# Redox-active protein from Desulfovibrio: what does this surface ask of a nanobody?

Target, a redox-active protein from Desulfovibrio (possibly one domain of it): MDAHQETDRRIAEMVRACYWDRDINCARTTLYCMSRLFDLPLDPQLDRAAIGLNGAGRMGCQCGLLEGALLFLGIHASFLGKTEKEVCAVCGRYTAAFQKHFGGIDCRVLRPGGFQKSDPPHLCEGLTVEAVRLLHDFVAALR

Starting nanobody, numbered sequentially like the target: QVQLQESGGGLVQAGGSLRLSCAASGNTSGIVQMGWYRQAPGKEREFVAAITNPGSTHYADSVKGRFTISRDNAKNTVYLQMNSLKPEDTAVYYCASFPVSYWGQGTQVTVSS

Predicted structure:
Amino acid sequence: MDAHQETDRRIAEMVRACYWDRDINCARTTLYCMSRLFDLPLDPQLDRAAIGLNGAGRMGCQCGLLEGALLFLGIHASFLGKTEKEVCAVCGRYTAAFQKHFGGIDCRVLRPGGFQKSDPPHLCEGLTVEAVRLLHDFVAALR
Amino acid sequence: QVQLQESGGGLVQAGGSLRLSCAASGNTSGIVQMGWYRQAPGKEREFVAAITNPGSTHYADSVKGRFTISRDNAKNTVYLQMNSLKPEDTAVYYCASFPVSYWGQGTQVTVSS
Repeated sequence: MDAHQETDRRIAEMVRACYWDRDINCARTTLYCMSRLFDLPLDPQLDRAAIGLNGAGRMGCQCGLLEGALLFLGIHASFLGKTEKEVCAVCGRYTAAFQKHFGGIDCRVLRPGGFQKSDPPHLCEGLTVEAVRLLHDFVAALR
Repeated sequence: QVQLQESGGGLVQAGGSLRLSCAASGNTSGIVQMGWYRQAPGKEREFVAAITNPGSTHYADSVKGRFTISRDNAKNTVYLQMNSLKPEDTAVYYCASFPVSYWGQGTQVTVSS
């Protein structure tokens, strides 16, 4: 098993555990996965702050996979010594990459059936694995 | 571009079974999850089941225990085994991809009482 396959397997296992063992949202899952992948412990207050970042309080708006990524990038890029202006630029570049990769940034666009009451919890599991991988590669290439 | 082709629909008596297939072709590298939606007359299209590339499954409450989704990675094909069918399962069943929502043309499932 090569390093890419091991990373993919690890991400899938972490996402599954976050969704089915811990029952947490996509933004919190993103933060957890990135914390583990980069050995960057995150304060519990950040995890609480991400509770509502699930399509803007489940309104089907901006995806928690993106919101969680922006929170992580803010912390990580600041840790690397970037200025506020540089951190915003990094976040903008990631948002552009996310939009190019997935075709949108809102939950109602990312799901084929939109955002419906009858949707099961954690329907975005596959998207989450791919989004964490995209973010991982973006952060790994970041200077 | 991706094409999704459903097959396996038909007429069946209540209590019976059907197996739907959805074959994906084209550039499928961006698909991370595939699933089934259904639309009954006069209703909105609703989620039925989905499977991720690693094999995690999701089901609507109305079909849990009766429907099973599975995949054959070698054939880029997803299957929906529908058991213990009820008249309320009557609908057009659509295959769909996540993200970049590609849809099949739909296959009719009719469950008679």

Structures and binding changes alike are computed, the changes by a model that scores predicted interfaces; nothing here is measured.

## 1. V32→R, S56→G and S97→N

What happens when the starting design takes V32→R in CDR1, S56→G in CDR2 and S97→N in CDR3?

Result: The combination is predicted to be strongly deleterious, so the starting design remains the running best. There, binder V32 rests against target G126, L127 and E130, S56 hydrogen-bonds to target E125, and S97 has only marginal contact with target P112. With the three replacements, the model no longer places the binder with confidence. One likely factor is that arginine, long and charged, is a poor stand-in for valine's small hydrophobic surface beside L127. The step cannot divide the blame.

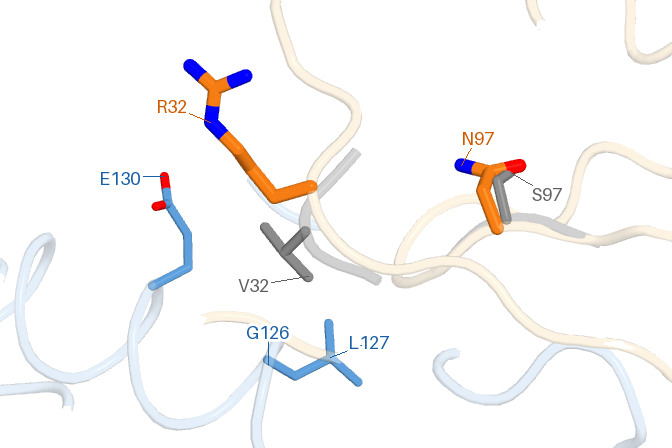
V32→R and S97→N laid onto the earlier design's pose, near target G126, L127 and E130, with old side chains gray, new ones orange and target residues blue. In every panel, a dashed line is a polar contact in that particular model; some don't hold up in repeat predictions, and the text doesn't count them.

## 2. Q33→W and V100→L

How does the starting design respond to Q33→W in CDR1 together with V100→L in CDR3?

Result: This pair, too, is predicted to be strongly deleterious, and the running best is unchanged. The side chain of binder Q33 hydrogen-bonds to the backbone of target L123 and G126, while V100 only grazes target F102. Neither contact survives in a pose the model trusts. Tryptophan is much larger than glutamine and lacks its amide group, which probably makes it a poor substitute at position 33. V100→L is a milder change, but it was not tested alone.

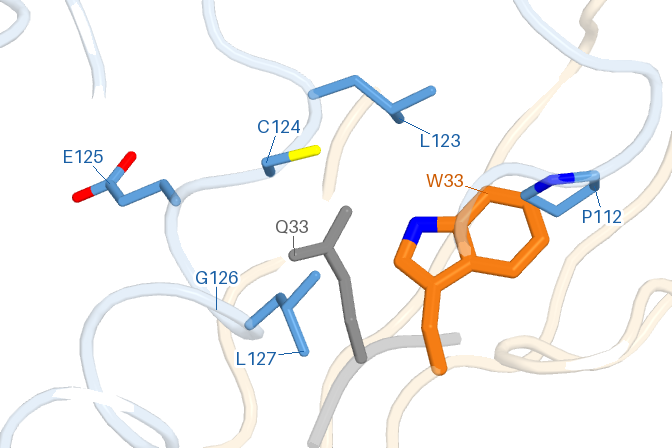
Q33→W, with target P112, L123, C124, E125, G126 and L127.

## 3. A50→I, F98→N and S101→H

What if A50→I in CDR2 joins F98→N and S101→H in CDR3?

Result: Strongly deleterious is again the prediction, and the starting design stays in place. In it, binder F98 covers target P112 and L123, S101 also sits against P112, and A50 lies at the edge of contact with L123. No reliable interface is modelled after the change. Swapping aromatic phenylalanine for polar asparagine likely forfeits hydrophobic contact with P112 and L123, though the other two replacements may contribute.

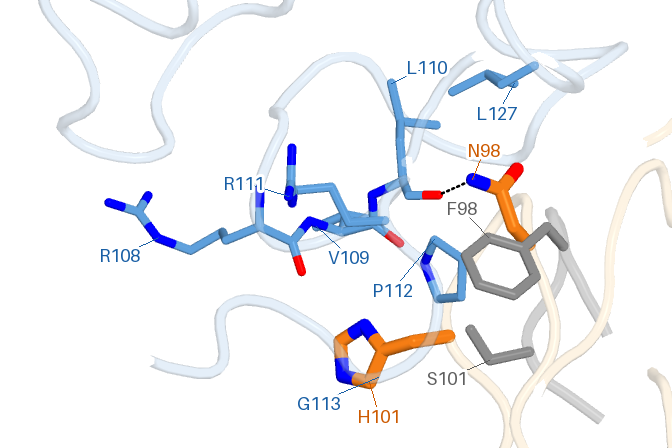
F98→N and S101→H, with target R108, V109, L110, R111, P112, G113 and L127.

## 4. T52→D and S56→R

Both replacements fall in CDR2: what do T52→D and S56→R do to the starting design?

Result: Together they are predicted to be strongly beneficial, and both are carried forward in a new running best. Binder T52 had touched target E125 and G126; D52 keeps only G126. S56 had hydrogen-bonded to E125, and R56 now lies against that same residue. Arginine's positive charge beside the acidic E125 is a plausible source of the gain. Elsewhere, binder Y37 picks up a hydrogen bond to target D119 and contact with Q116, and the backbone of F47 bonds to S118. There are losses as well: Q33 no longer bonds to G126, H58 gives up its hydrogen bond to E125, and Y37 leaves G113. The separate effect of D52 is unknown.

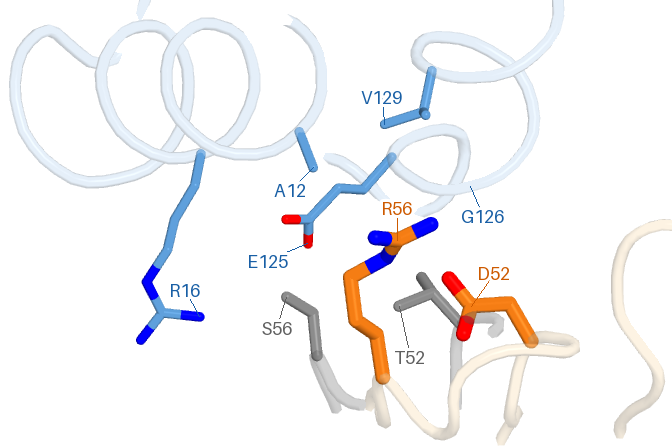
T52→D and S56→R, with target A12, R16, E125, G126 and V129.

## 5. V32→D, R56→D and S97→K

Starting now from the design with D52 and R56, what follows from V32→D, R56→D and S97→K?

Result: The trio is predicted to be strongly deleterious and is set aside. Binder V32 had packed against target G126, L127 and E130, and R56 against E125; S97 was scarcely in contact with P112. The model finds no dependable placement for the variant. Aspartates at 32 and 56 would bring negative charge towards the acidic E130 and E125, so repulsion is a reasonable inference, with the share of S97→K unresolved.

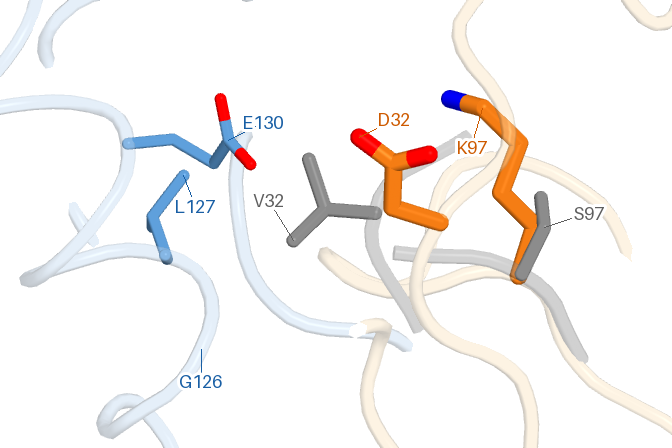
V32→D and S97→K laid onto the earlier design's pose, near target G126, L127 and E130.

## 6. V32→P and P99→Y

Can the running best exchange V32→P in CDR1 and P99→Y in CDR3?

Result: A strongly deleterious effect is predicted, leaving the running best as it was. Before the step, binder P99 nestles against target F102, L110 and L127, and V32 against G126, L127 and E130. Afterwards neither set of contacts can be assigned with confidence. Tyrosine is much bulkier than proline and may not fit among those three target residues, but V32→P could be equally responsible.

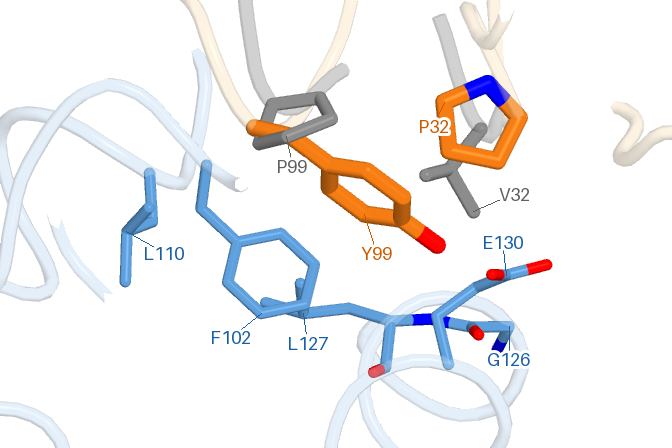
V32→P and P99→Y, with target F102, L110, G126, L127 and E130.

## 7. G30→Q, F98→W and P99→G

What do G30→Q in CDR1 and the neighbouring CDR3 replacements F98→W and P99→G do?

Result: This step is predicted to be beneficial, by a plain margin, and all three replacements join the running best. Binder G30 had no steady contact; the Q30 side chain hydrogen-bonds to the backbone of target K100 and packs against F102. W98 keeps phenylalanine's contacts with P112 and L123 and adds R111. G99 gives up proline's packing, but its backbone now bonds to the backbone of L110, and the backbone of S101 pairs likewise with V109. V32 gains F102 and loses G126. Tryptophan's larger aromatic surface probably helps, yet the three effects are not separated.

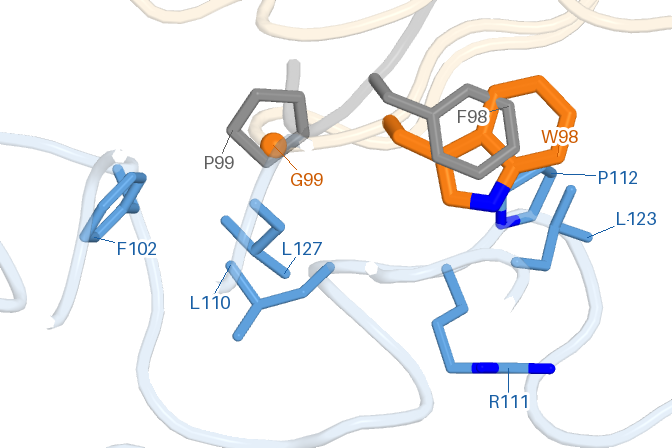
F98→W and P99→G, with target F102, L110, R111, P112, L123 and L127.

## 8. Q30→G, V32→I and W98→F

What is the effect of returning two positions to their starting residues, Q30→G and W98→F, while also making V32→I?

Result: Plainly deleterious, according to the prediction, so Q30, V32 and W98 stay. G30 loses the hydrogen bond to the backbone of target K100 and the packing on F102. I32 still touches L127 and E130 but not F102, whereas F98 retains R111, P112 and L123. Glycine has no side chain with which to replace glutamine's contacts, a likely part of the cost.

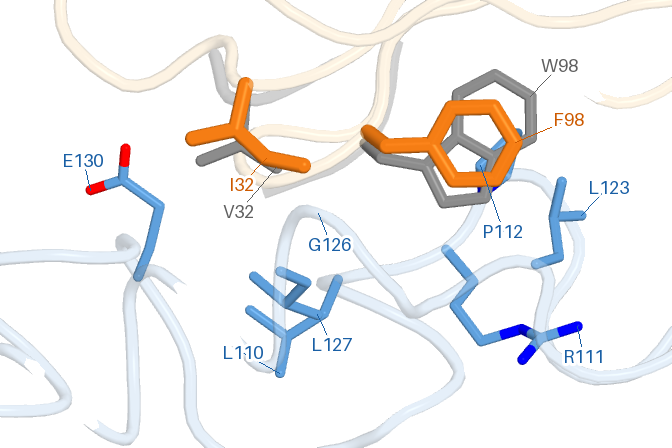
V32→I and W98→F, with target L110, R111, P112, L123, G126, L127 and E130.

## 9. D52→L, V100→F and S101→N

How do D52→L in CDR2 and V100→F with S101→N in CDR3 fare on the running best?

Result: They are predicted to be strongly deleterious together, and none is kept. The modelled binder shifts on the target. Several contacts are actually gained: L52 reaches L123 and E125, F100 packs on F102 and G103, and the N101 side chain bonds to the backbone of R111. In exchange, Q30 loses both K100 and F102, H58 leaves L123, and S101's backbone pairing with V109 disappears. The larger side chains may force the shift, but which one matters is unclear.

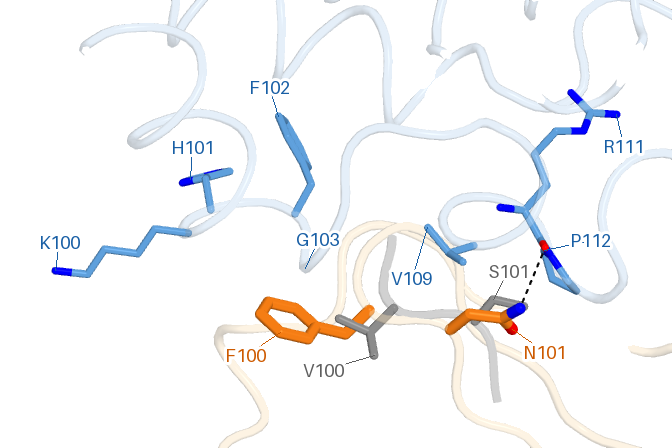
V100→F and S101→N, with target K100, H101, F102, G103, V109, R111 and P112.

## 10. A50→W, D52→E and G99→S

What comes of A50→W and D52→E in CDR2 with G99→S in CDR3?

Result: The model predicts a strongly deleterious outcome, and the running best holds. Its A50 sits just within reach of target L123, D52 contacts G126, and the backbone of G99 pairs with that of L110. The variant has no trustworthy pose. Tryptophan is vastly larger than alanine and probably crowds position 50; D52→E keeps the charge, and its own effect cannot be read here.

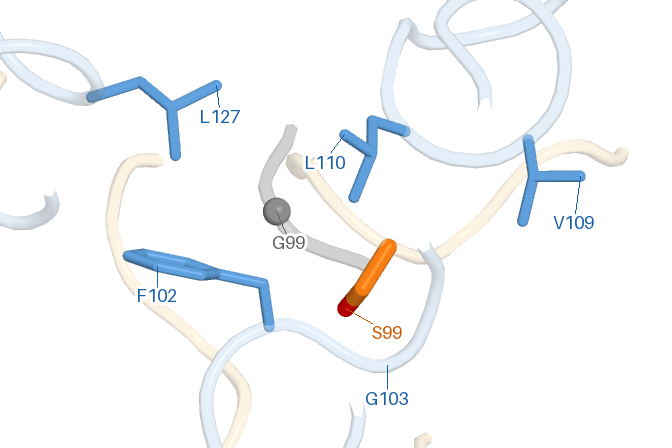
G99→S, with target F102, G103, V109, L110 and L127.

## 11. Q30→R, V32→I and H58→N

Would Q30→R and V32→I in CDR1, plus H58→N in CDR2, suit the running best?

Result: As a set they are predicted to be strongly deleterious and are not adopted. On paper R30 does more than Q30, bonding to the backbone of both K100 and H101 and packing on F102 and G103. R56 also forms a salt bridge with E125, and N58 still touches L123. Against this, I32 keeps only L127, D52 leaves G126, and S101 leaves P112. These losses do not clearly account for so large a drop.

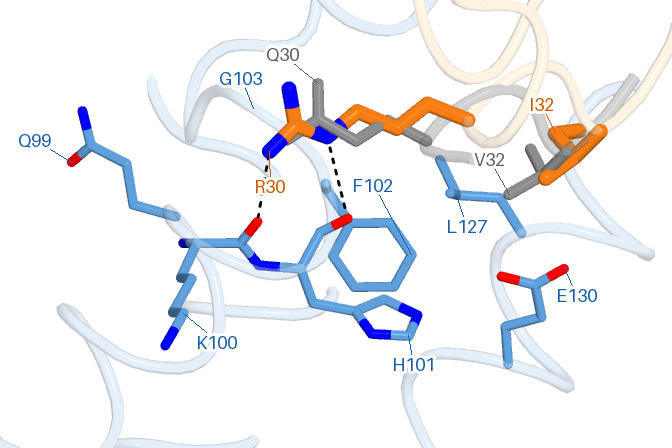
Q30→R and V32→I, with target Q99, K100, H101, F102, G103, L127 and E130.

## 12. R56→L, H58→F and S101→Y

What do R56→L and H58→F in CDR2 do alongside S101→Y in CDR3?

Result: Strongly deleterious is the predicted effect, and all three are dropped. In the running best, R56 lies against target E125, H58 against L123, and S101 against R111 and P112 while its backbone pairs with V109. The model cannot settle the variant's interface. Leucine removes the positive charge next to E125, one probable cost among three changes.

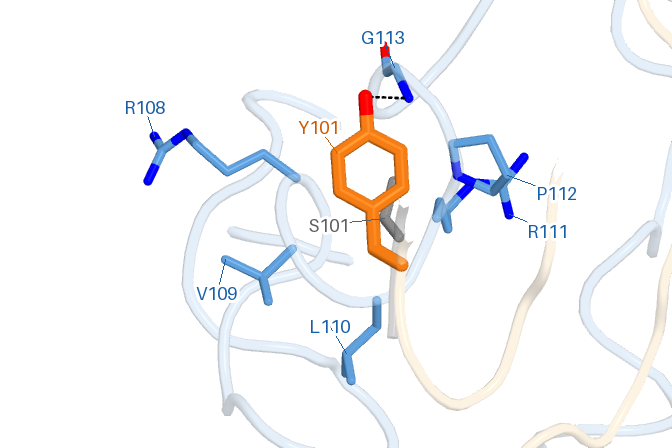
S101→Y, with target R108, V109, L110, R111, P112 and G113.

## 13. V32→H, W98→F and V100→S

How does the running best take V32→H in CDR1 with W98→F and V100→S in CDR3?

Result: The step is predicted to be plainly deleterious, so V32, W98 and V100 remain. H32 gains hydrogen bonds to E130 and to the backbone of H101, though it loses L127. S100 bonds to F102, and F98 preserves tryptophan's contacts with R111, P112 and L123. Q30 no longer packs on F102. The contacts alone do not explain the decline.

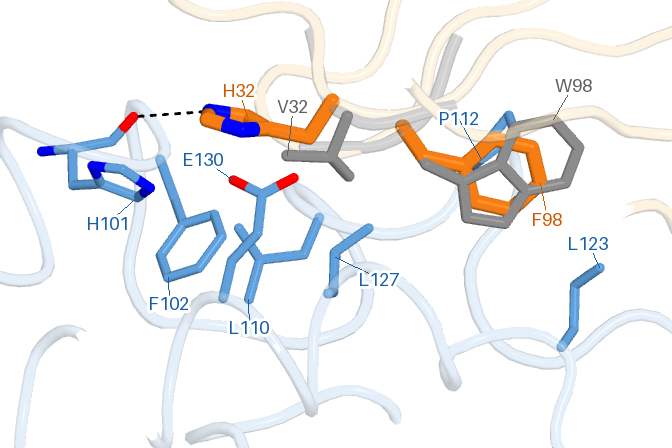
V32→H and W98→F, with target H101, F102, L110, P112, L123, L127 and E130.

## 14. S97→F

What does the single CDR3 replacement S97→F do?

Result: On its own it is predicted to be strongly deleterious, and S97 stays. Since serine hardly meets target P112, lost contact explains little. Phenylalanine's much greater bulk may disturb the loop or its surroundings, but the model offers no confident pose in which to check.

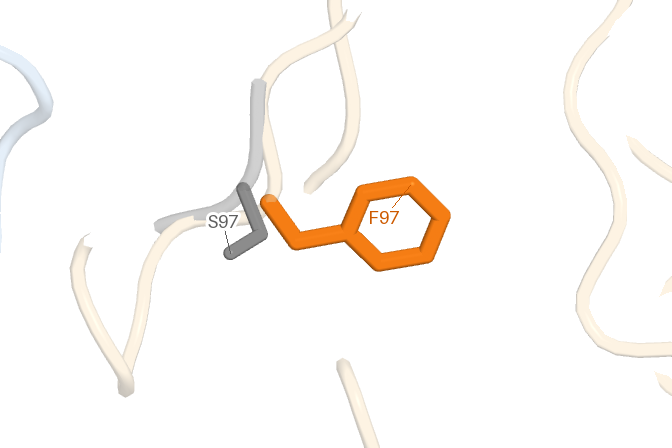
S97→F laid onto the earlier design's pose, with no target residue close enough to be drawn.

## 15. N53→R

And the single CDR2 replacement N53→R?

Result: It is predicted to be beneficial, plainly so, and R53 enters the running best. N53 made only slight contact with target E130; R53 packs on it and forms a salt bridge. Opposite charges probably drive the gain, and no other replacement shares the credit. V32 also regains G126, and W98 reaches L127.

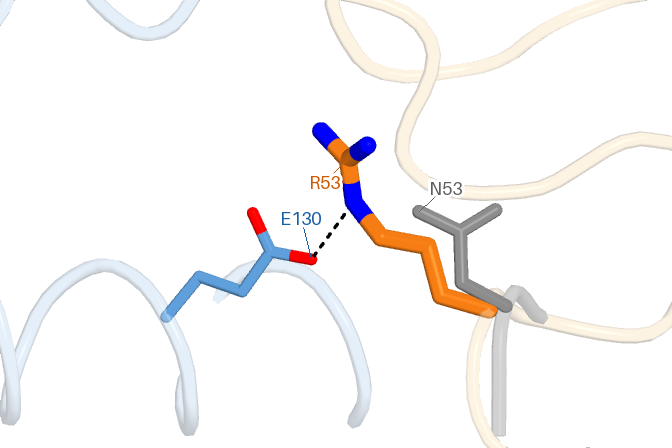
N53→R, with target E130.

The overall best is therefore the last running best, carrying G30→Q, T52→D, N53→R, S56→R, F98→W and P99→G, and predicted to be far better than the start: QVQLQESGGGLVQAGGSLRLSCAASGNTSQIVQMGWYRQAPGKEREFVAAIDRPGRTHYADSVKGRFTISRDNAKNTVYLQMNSLKPEDTAVYYCASWGVSYWGQGTQVTVSS

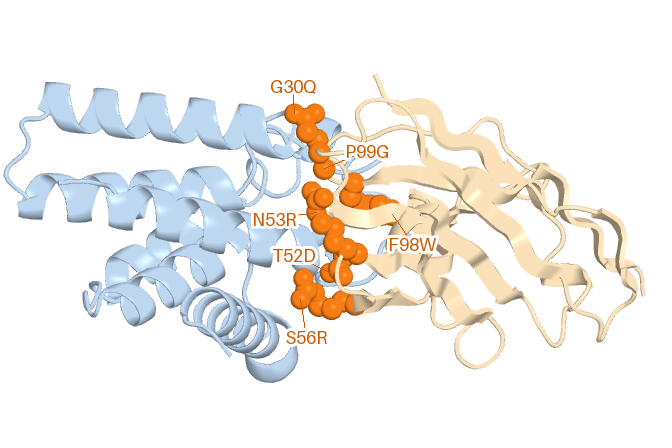
The whole final complex, with the target pale blue, the binder pale orange and the side chains that differ from the start shown as orange spheres.

## What does this target want from a binder?

The predictions favor positive charge from CDR2 towards the acidic E125 and E130. R53 is the clearest case, having been tested alone. R56 arrived with D52, but glycine, aspartate and leucine at 56 all appeared in losing steps. Charge must also be well placed: V32→R, near the same E130, was part of a failed combination.

In CDR3, a broad aromatic side chain at 98 suits the surface of R111, P112 and L123. Tryptophan is favored, while phenylalanine twice accompanied a decline. Beside it, small G99 and S101 let the backbone pair with L110 and V109; every bulkier residue tried at either position came in a losing step. S97 should stay small, since phenylalanine there fails alone.

In CDR1, Q30 provides a polar side chain for the backbone of K100, and V32 a compact hydrophobic one for F102 and L127. All five alternatives at 32 accompanied losses, though never alone. Q33, which bonds to the backbone of L123, and small A50 also look worth keeping.

The main things to avoid are acidic residues at 32 and 56 and added bulk at 50, 97, 99 and 101. Except at 97, these cautions rest on combined replacements. Extra contacts are no guarantee either: some losing steps gained several.